The target was a hemerythrin domain-containing protein from Betaproteobacteria, possibly one domain of a longer chain: MPSARIRPARPARPAAPTLPSFAALDETHRQILQILAELERLPDLLTQPAGGPEAAALAERACGFFGGAARQHHEAEETVVFPGLLEGASAELLAHVQRLQQDHHWFEEDWLEIEPHLQAVARGWRDEHLAFLRDALPEFTALQHEHIALEESLIYPEARRRTGAGALT

The starting binder was a nanobody, numbered sequentially here rather than by an antibody scheme: EVQLVESGGGLVQPGGSLRLSCAASGFTISEYSISWVRQAPGKGLEWVSYISGKLGSTNYADSVKGRFTISRDNSKNTLYLQMNSLRAEDTASYYCARRARFSRDFDVWGQGTLVTVSS

Co-folded model of the target and the binder:
Amino acid sequence: MPSARIRPARPARPAAPTLPSFAALDETHRQILQILAELERLPDLLTQPAGGPEAAALAERACGFFGGAARQHHEAEETVVFPGLLEGASAELLAHVQRLQQDHHWFEEDWLEIEPHLQAVARGWRDEHLAFLRDALPEFTALQHEHIALEESLIYPEARRRTGAGALT
Amino acid sequence: EVQLVESGGGLVQPGGSLRLSCAASGFTISEYSISWVRQAPGKGLEWVSYISGKLGSTNYADSVKGRFTISRDNSKNTLYLQMNSLRAEDTASYYCARRARFSRDFDVWGQGTLVTVSS
């Protein structure tokens, strides 16, 4: 299974004015899971005569969220959470971090494929997008669930332990 | 039969350049996301770069950004990796790998091509 190398710190990047807390990271996970659960209904909405407006609203929200807050969340993990785990990390911990970094690349790849279809649904288009979304959304959802489970079961507890009392800020 | 075949590896001095090729057969390269992945001697696999299916969007590991460029020629069903400003740490076997759709798995791998960066 391929994985990306842990990124070195980049020179000249401005320091973020506010670092995320574990509470903020957890909240974004809840938001991801909530939108994914709503998206499970999207193909069915597209087949219902009266489902169009609800499908369009959901698609618009999903595009805004995955194109914005979700990306920012993954960037915060890459730049704040994961680097703090590398010093003194066991081979097993490093492998988990590498897997999670690879997942973030897969999320971006998947999103670039899915987003045009959701954008069209947001504008009211239906038929030519239903088959793709029916196939793609369950896999996108499953990968997100597996990723979050690993982060919350192993990565966030370890990161909290290294920074004390769960404070990143 | 679905296959990926890499070529273009070799010995190069630090600061030099190489261009790797990955020829696909048995499927249309623009229908899949395909990555370059490398393995340094005695190390695990490291993802290097990716090009998405029909959109052709690209992404790179931080360790190679600005030095490596992934591209493809759909008429030749071939993927490329242009590697510039090579460093000793770029020494590795380089594989192209096809991602199974919306999965964390690669379902087709090439045999690899060795790149050695040494003075």

The site lay on the target's helices, where the acidic Asp103, Glu108, Glu109, Asp110, Glu113, Glu139 and Glu146 were interspersed with Arg99, Gln102, His105 and the nonpolar Trp106, Leu112, Ile114, Phe132, Ala136 and Leu143. All structures and outcomes here were computed, and none was tested by experiment. Each design was made from the best so far, the incumbent, and compared with it.

The first design changed binder leucine 55 to asparagine in CDR2 and phenylalanine 106 to leucine in CDR3. Predicted affinity was essentially unchanged. Leu55 had rested against target Leu112 and Phe106 against target Trp106, whereas the new side chains only grazed them, suggesting that neither contact was crucial. The starting binder remained the incumbent.

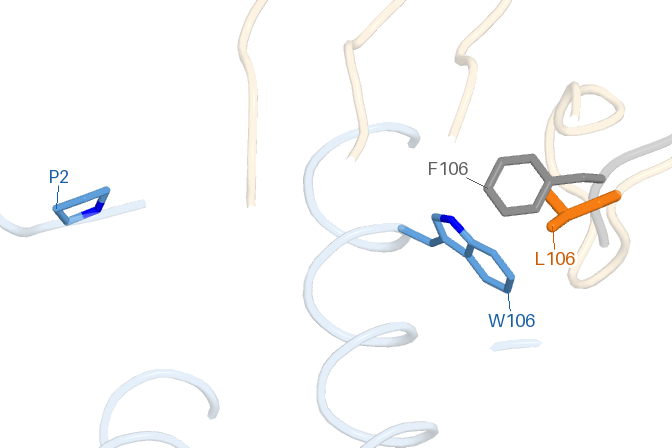
Phenylalanine 106 to leucine near target Pro2 and Trp106, with the old side chain gray, the new one orange and target residues blue. Only one of the repeated predictions is pictured each time, with dashes for its possible hydrogen bonds; a bond that most other predictions lack is treated as absent in the text.

Serine 52 to asparagine in CDR2, together with phenylalanine 106 to leucine, gave higher predicted affinity. Ser52 had merely brushed target Glu113; in a shifted pose, Asn52 lay against target Glu109 and hydrogen-bonded to it, as an amide readily does with a carboxylate. Leu106 made no lasting contact, so the new bond was a plausible, though not isolated, cause. This design became the incumbent.

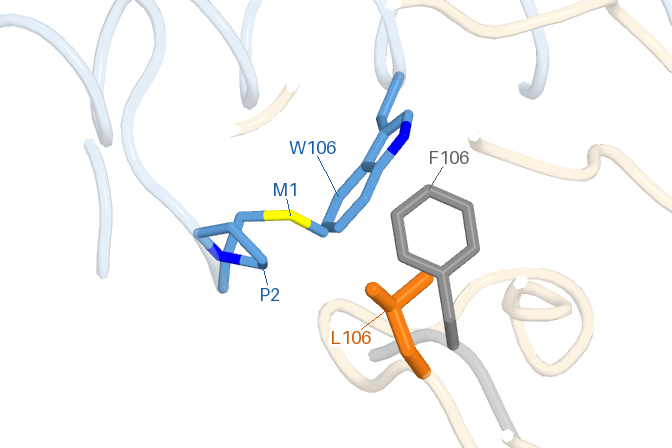
Phenylalanine 106 to leucine near target Met1, Pro2 and Trp106.

With asparagine 52 to tyrosine and phenylalanine 102 to leucine in CDR3, predicted affinity was much lower. No reliable binding pose emerged. Asn52 had bonded to target Glu109, while Phe102 had filled a patch formed by target Asp110, Glu113, Ile114, Phe132, Ala136 and Glu139. Leucine may have covered that patch less well than a flat ring, but either replacement could have been responsible.

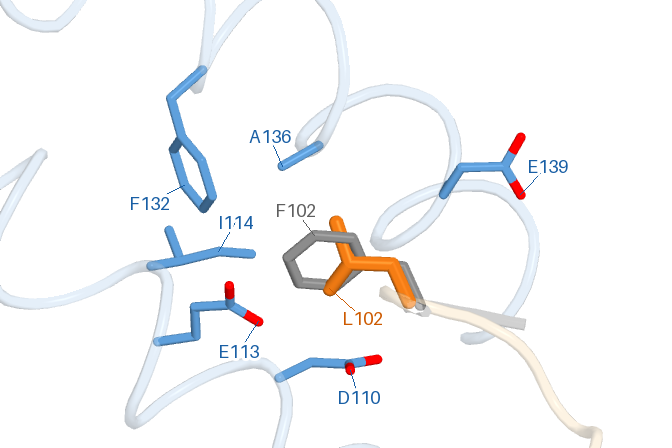
Phenylalanine 102 to leucine among target Asp110, Glu113, Ile114, Phe132, Ala136 and Glu139.

The next design combined tyrosine 50 to glutamine in CDR2 with arginine 104 to valine in CDR3, and its predicted affinity was lower. The pose shifted, and position 50 exchanged packing against target His105 for a hydrogen bond to target Trp106. Val104 still touched target Leu143 but could not keep arginine's salt bridge to target Glu146. That loss may have outweighed any relief from moving a positive charge away from target Arg99.

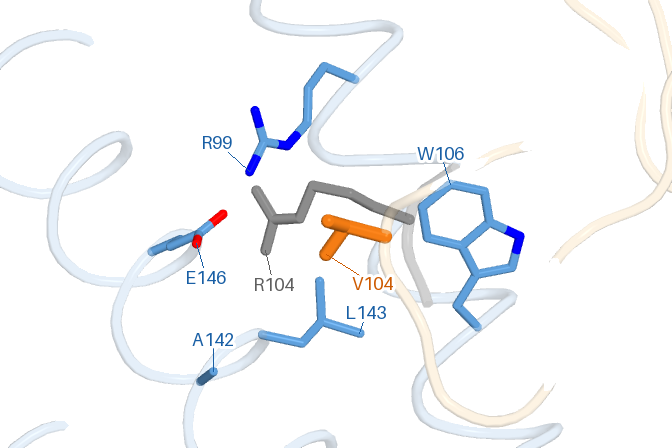
Arginine 104 to valine near target Arg99, Leu143 and Glu146.

Replacing two CDR3 residues, arginine 99 to glycine and arginine 104 to tyrosine, left predicted affinity far lower. The binder could not be placed with confidence. Its Arg99 had lain against target Trp106 and formed salt bridges with target Glu109 and Asp110, while its Arg104 had paired with target Glu146. Removing two positive charges probably suited this acidic surface poorly.

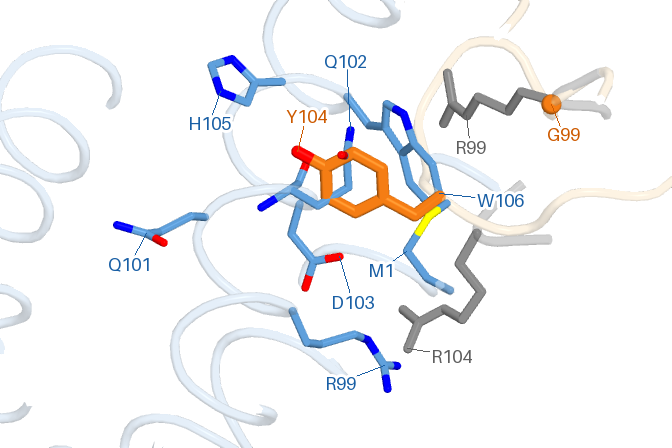
Arginine 104 to tyrosine and arginine 99 to glycine, laid onto the incumbent's pose, near target Arg99, Asp103 and Trp106.

Leucine 55 to valine and phenylalanine 102 to histidine together gave much lower predicted affinity. The pose was again uncertain. Valine shortened the side chain that met target Leu112, and histidine offered a smaller, more polar ring to target Ile114 and Phe132. Since position 55 had tolerated asparagine, suspicion fell more on position 102.

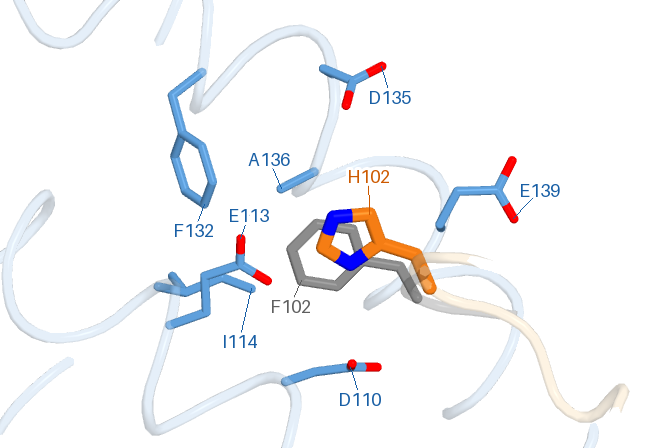
Phenylalanine 102 to histidine near target Ile114, Phe132, Ala136 and Glu139.

For serine 33 to glycine in CDR1 with tyrosine 50 to arginine, predicted affinity was lower. Glycine gave up the serine's hydrogen bond to target Glu109, and Arg50 lay against target Trp106 instead of His105. As the pose shifted, binder Asn52 and Arg99 also lost their bonds to Glu109. Binder Asn59 gained a hydrogen bond to His105, and Arg104 a salt bridge to target Asp103, but these apparently did not compensate.

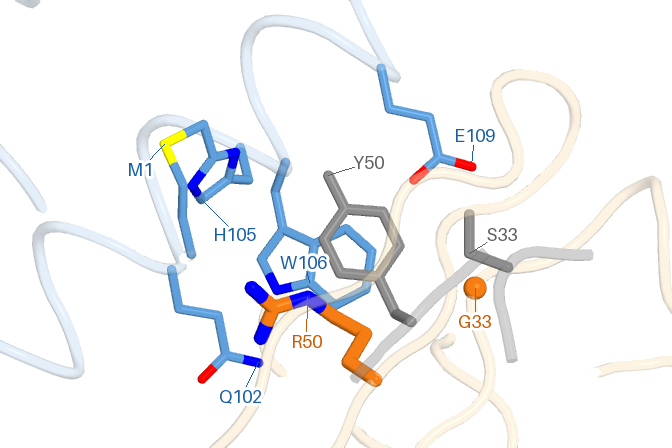
Tyrosine 50 to arginine and serine 33 to glycine near target His105, Trp106 and Glu109.

Serine 103 to tyrosine and leucine 106 to isoleucine, both in CDR3, produced far lower predicted affinity. No dependable pose was found. Ser103 had only skimmed target Trp106 and Leu106 had no steady partner, so lost contacts did not explain the result. Bulk or branching may have disturbed the loop.

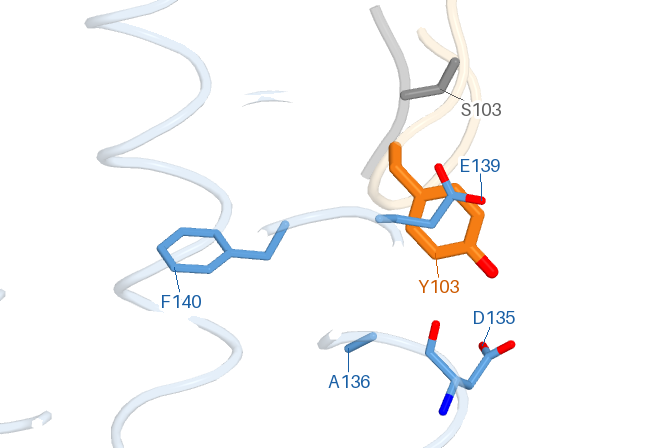
Serine 103 to tyrosine, laid onto the incumbent's pose, near target Asp135, Ala136, Glu139 and Phe140.

When asparagine 59 to glutamine in CDR2 accompanied arginine 104 to valine, predicted affinity was much lower. The binder's placement became uncertain. Asn59 had packed against target His105, and glutamine lengthened that side chain. Valine again removed the charge that paired with target Glu146, a plausible liability in both designs containing it.

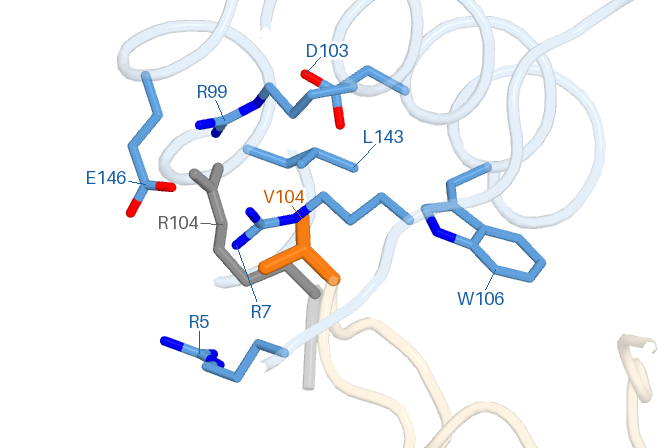
Arginine 104 to valine near target Arg99, Asp103, Leu143 and Glu146.

Another design carried serine 103 to aspartate and leucine 106 to lysine. Its predicted affinity was far lower, and no trustworthy pose resulted. Both replacements added charge at positions that had scarcely met the target. The contacts offered no explanation, although this second setback at the same pair again suggested a sensitive loop shape.

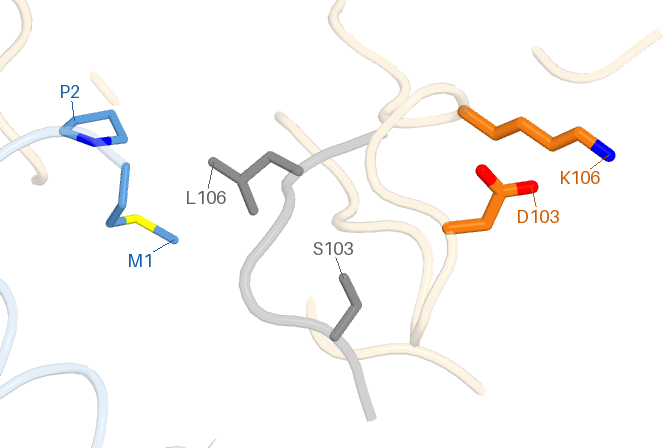
Leucine 106 to lysine and serine 103 to aspartate, laid onto the incumbent's pose, near target Met1 and Pro2.

Tyrosine 50 to serine with arginine 99 to glutamate gave much lower predicted affinity. The pose could not be settled. Serine removed the ring that had met target His105, while glutamate reversed the charge facing target Glu109 and Asp110, probably turning attraction into repulsion.

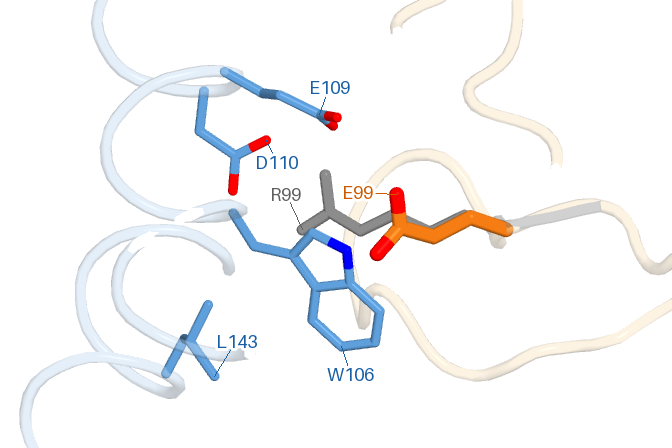
Arginine 99 to glutamate, laid onto the incumbent's pose, near target Trp106, Glu109 and Asp110.

Three CDR2 replacements came together next: tyrosine 50 to arginine, asparagine 52 to tyrosine and asparagine 59 to glutamine. Predicted affinity was higher. In a shifted pose, Arg50 and Tyr52 both hydrogen-bonded to target Gln102 and packed against target Trp106. Tyr52 gave up asparagine's bond to target Glu109, but its ring spanned that residue and His105. Gln59 moved from target His105 to Pro8. Binder Ser33 also reached Trp106, while Glu109 gained packing from binder Leu55 and a hydrogen bond from the backbone of binder Gly53.

Each replacement had appeared in a losing design, so their value may have depended on one another, or been masked by their earlier partners. All three entered the new incumbent.

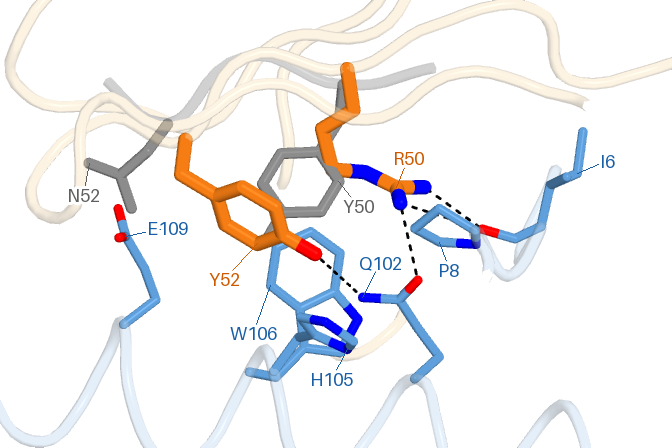
Asparagine 52 to tyrosine and tyrosine 50 to arginine near target Gln102, His105, Trp106 and Glu109.

Serine 33 to alanine, paired with arginine 101 to lysine in CDR3, yielded higher predicted affinity. Ala33 lost the hydrogen bond to target Glu109 but stayed against target Trp106, and Lys101 preserved arginine's packing and salt bridge with target Glu113. A methyl group may have suited the tryptophan better than a hydroxyl, though the contacts did not clearly explain the gain. Both replacements were carried forward.

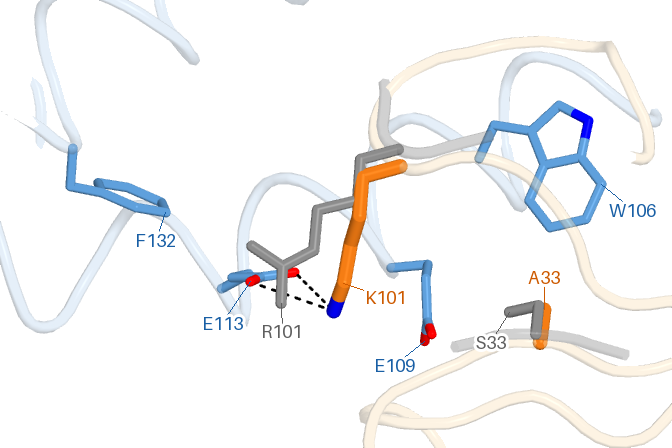
Serine 33 to alanine and arginine 101 to lysine near target Trp106, Glu109 and Glu113.

After tyrosine 52 to tryptophan and phenylalanine 102 to lysine, predicted affinity was far lower. The binder adopted a different pose. Trp52 left the tyrosine's place beside target Gln102, His105 and Trp106 for target Asp110, Glu113 and Phe132, part of the patch Phe102 had held. Lys102 only brushed target Glu108, Glu109 and Leu112. Despite the surrounding acids, that patch seemed to prefer an aromatic ring to a positive charge.

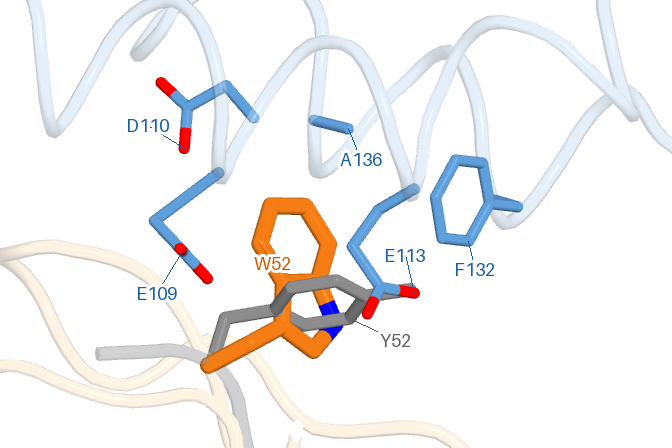
Tyrosine 52 to tryptophan, with the old binder laid onto the new pose, near target Asp110, Glu113 and Phe132.

Arginine 50 to phenylalanine, serine 57 to threonine and glutamine 59 to proline, all in CDR2, gave much lower predicted affinity. Phe50 lay against target Gln102 and His105 but lacked arginine's hydrogen bond to Gln102 and its contact with target Trp106. Pro59 could not donate the hydrogen bond that Gln59 by then made to His105, and Thr57 added only a glancing contact there. With the pose shifted, binder Tyr52 lost its bond to Gln102, Ala33 left Trp106 and Lys54 no longer packed against target Glu109. Extra packing of binder Arg104 against target Glu146 evidently did not offset these losses.

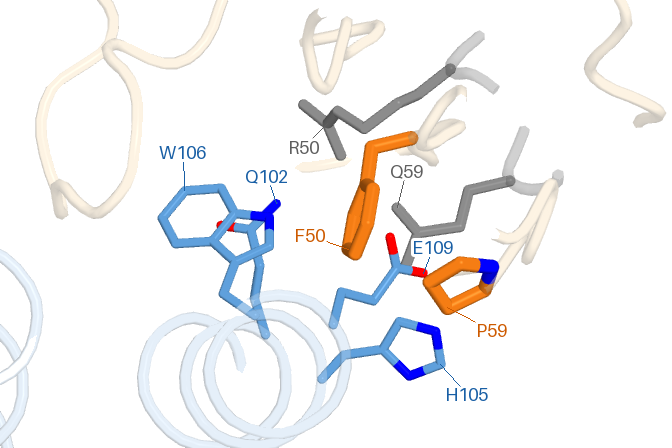
Arginine 50 to phenylalanine and glutamine 59 to proline near target Gln102, His105 and Trp106.

The best design overall was therefore the incumbent carrying Ala33, Arg50, Tyr52, Gln59, Lys101 and Leu106. Its predicted affinity was far higher than that of the starting binder, and its interface was modelled with confidence: EVQLVESGGGLVQPGGSLRLSCAASGFTISEYAISWVRQAPGKGLEWVSRIYGKLGSTQYADSVKGRFTISRDNSKNTLYLQMNSLRAEDTASYYCARRAKFSRDLDVWGQGTLVTVSS

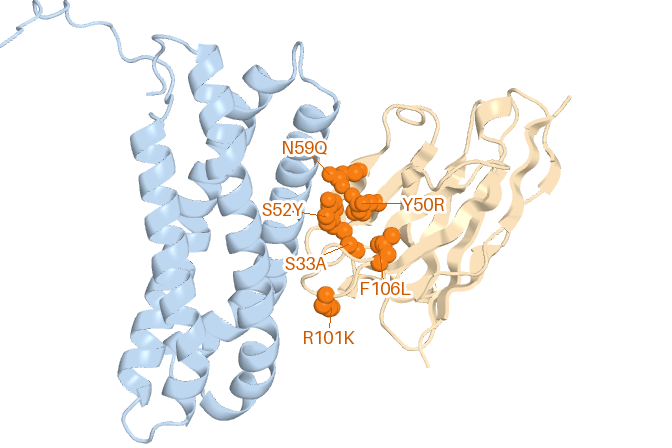
The whole final complex, with the target pale blue, the binder pale orange and side chains differing from the start shown as orange spheres.

The predictions favored a binder with Phe102 filling the patch around target Ile114, Phe132 and Ala136, and positive side chains at binder positions 99, 101 and 104 pairing with target Asp110, Glu113 and Asp103/Glu146, respectively. They favored enclosing target Trp106 with binder Ala33, Arg50, Tyr52 and Arg99. Binder positions 50, 52 and 59 did best with side chains able both to pack and to hydrogen-bond at target Gln102 or His105, while the backbone of binder residues 53 to 55 held target Glu109.

Although replacements were always tested in combination, the predictions argued against leucine, histidine or lysine at binder position 102, against removing or reversing the charges at 99 and 104, and against stripping the hydrogen-bonding groups from CDR2. They also counseled caution with bulk or charge at binder position 103 and with branching or charge at 106, even though those positions hardly met the target.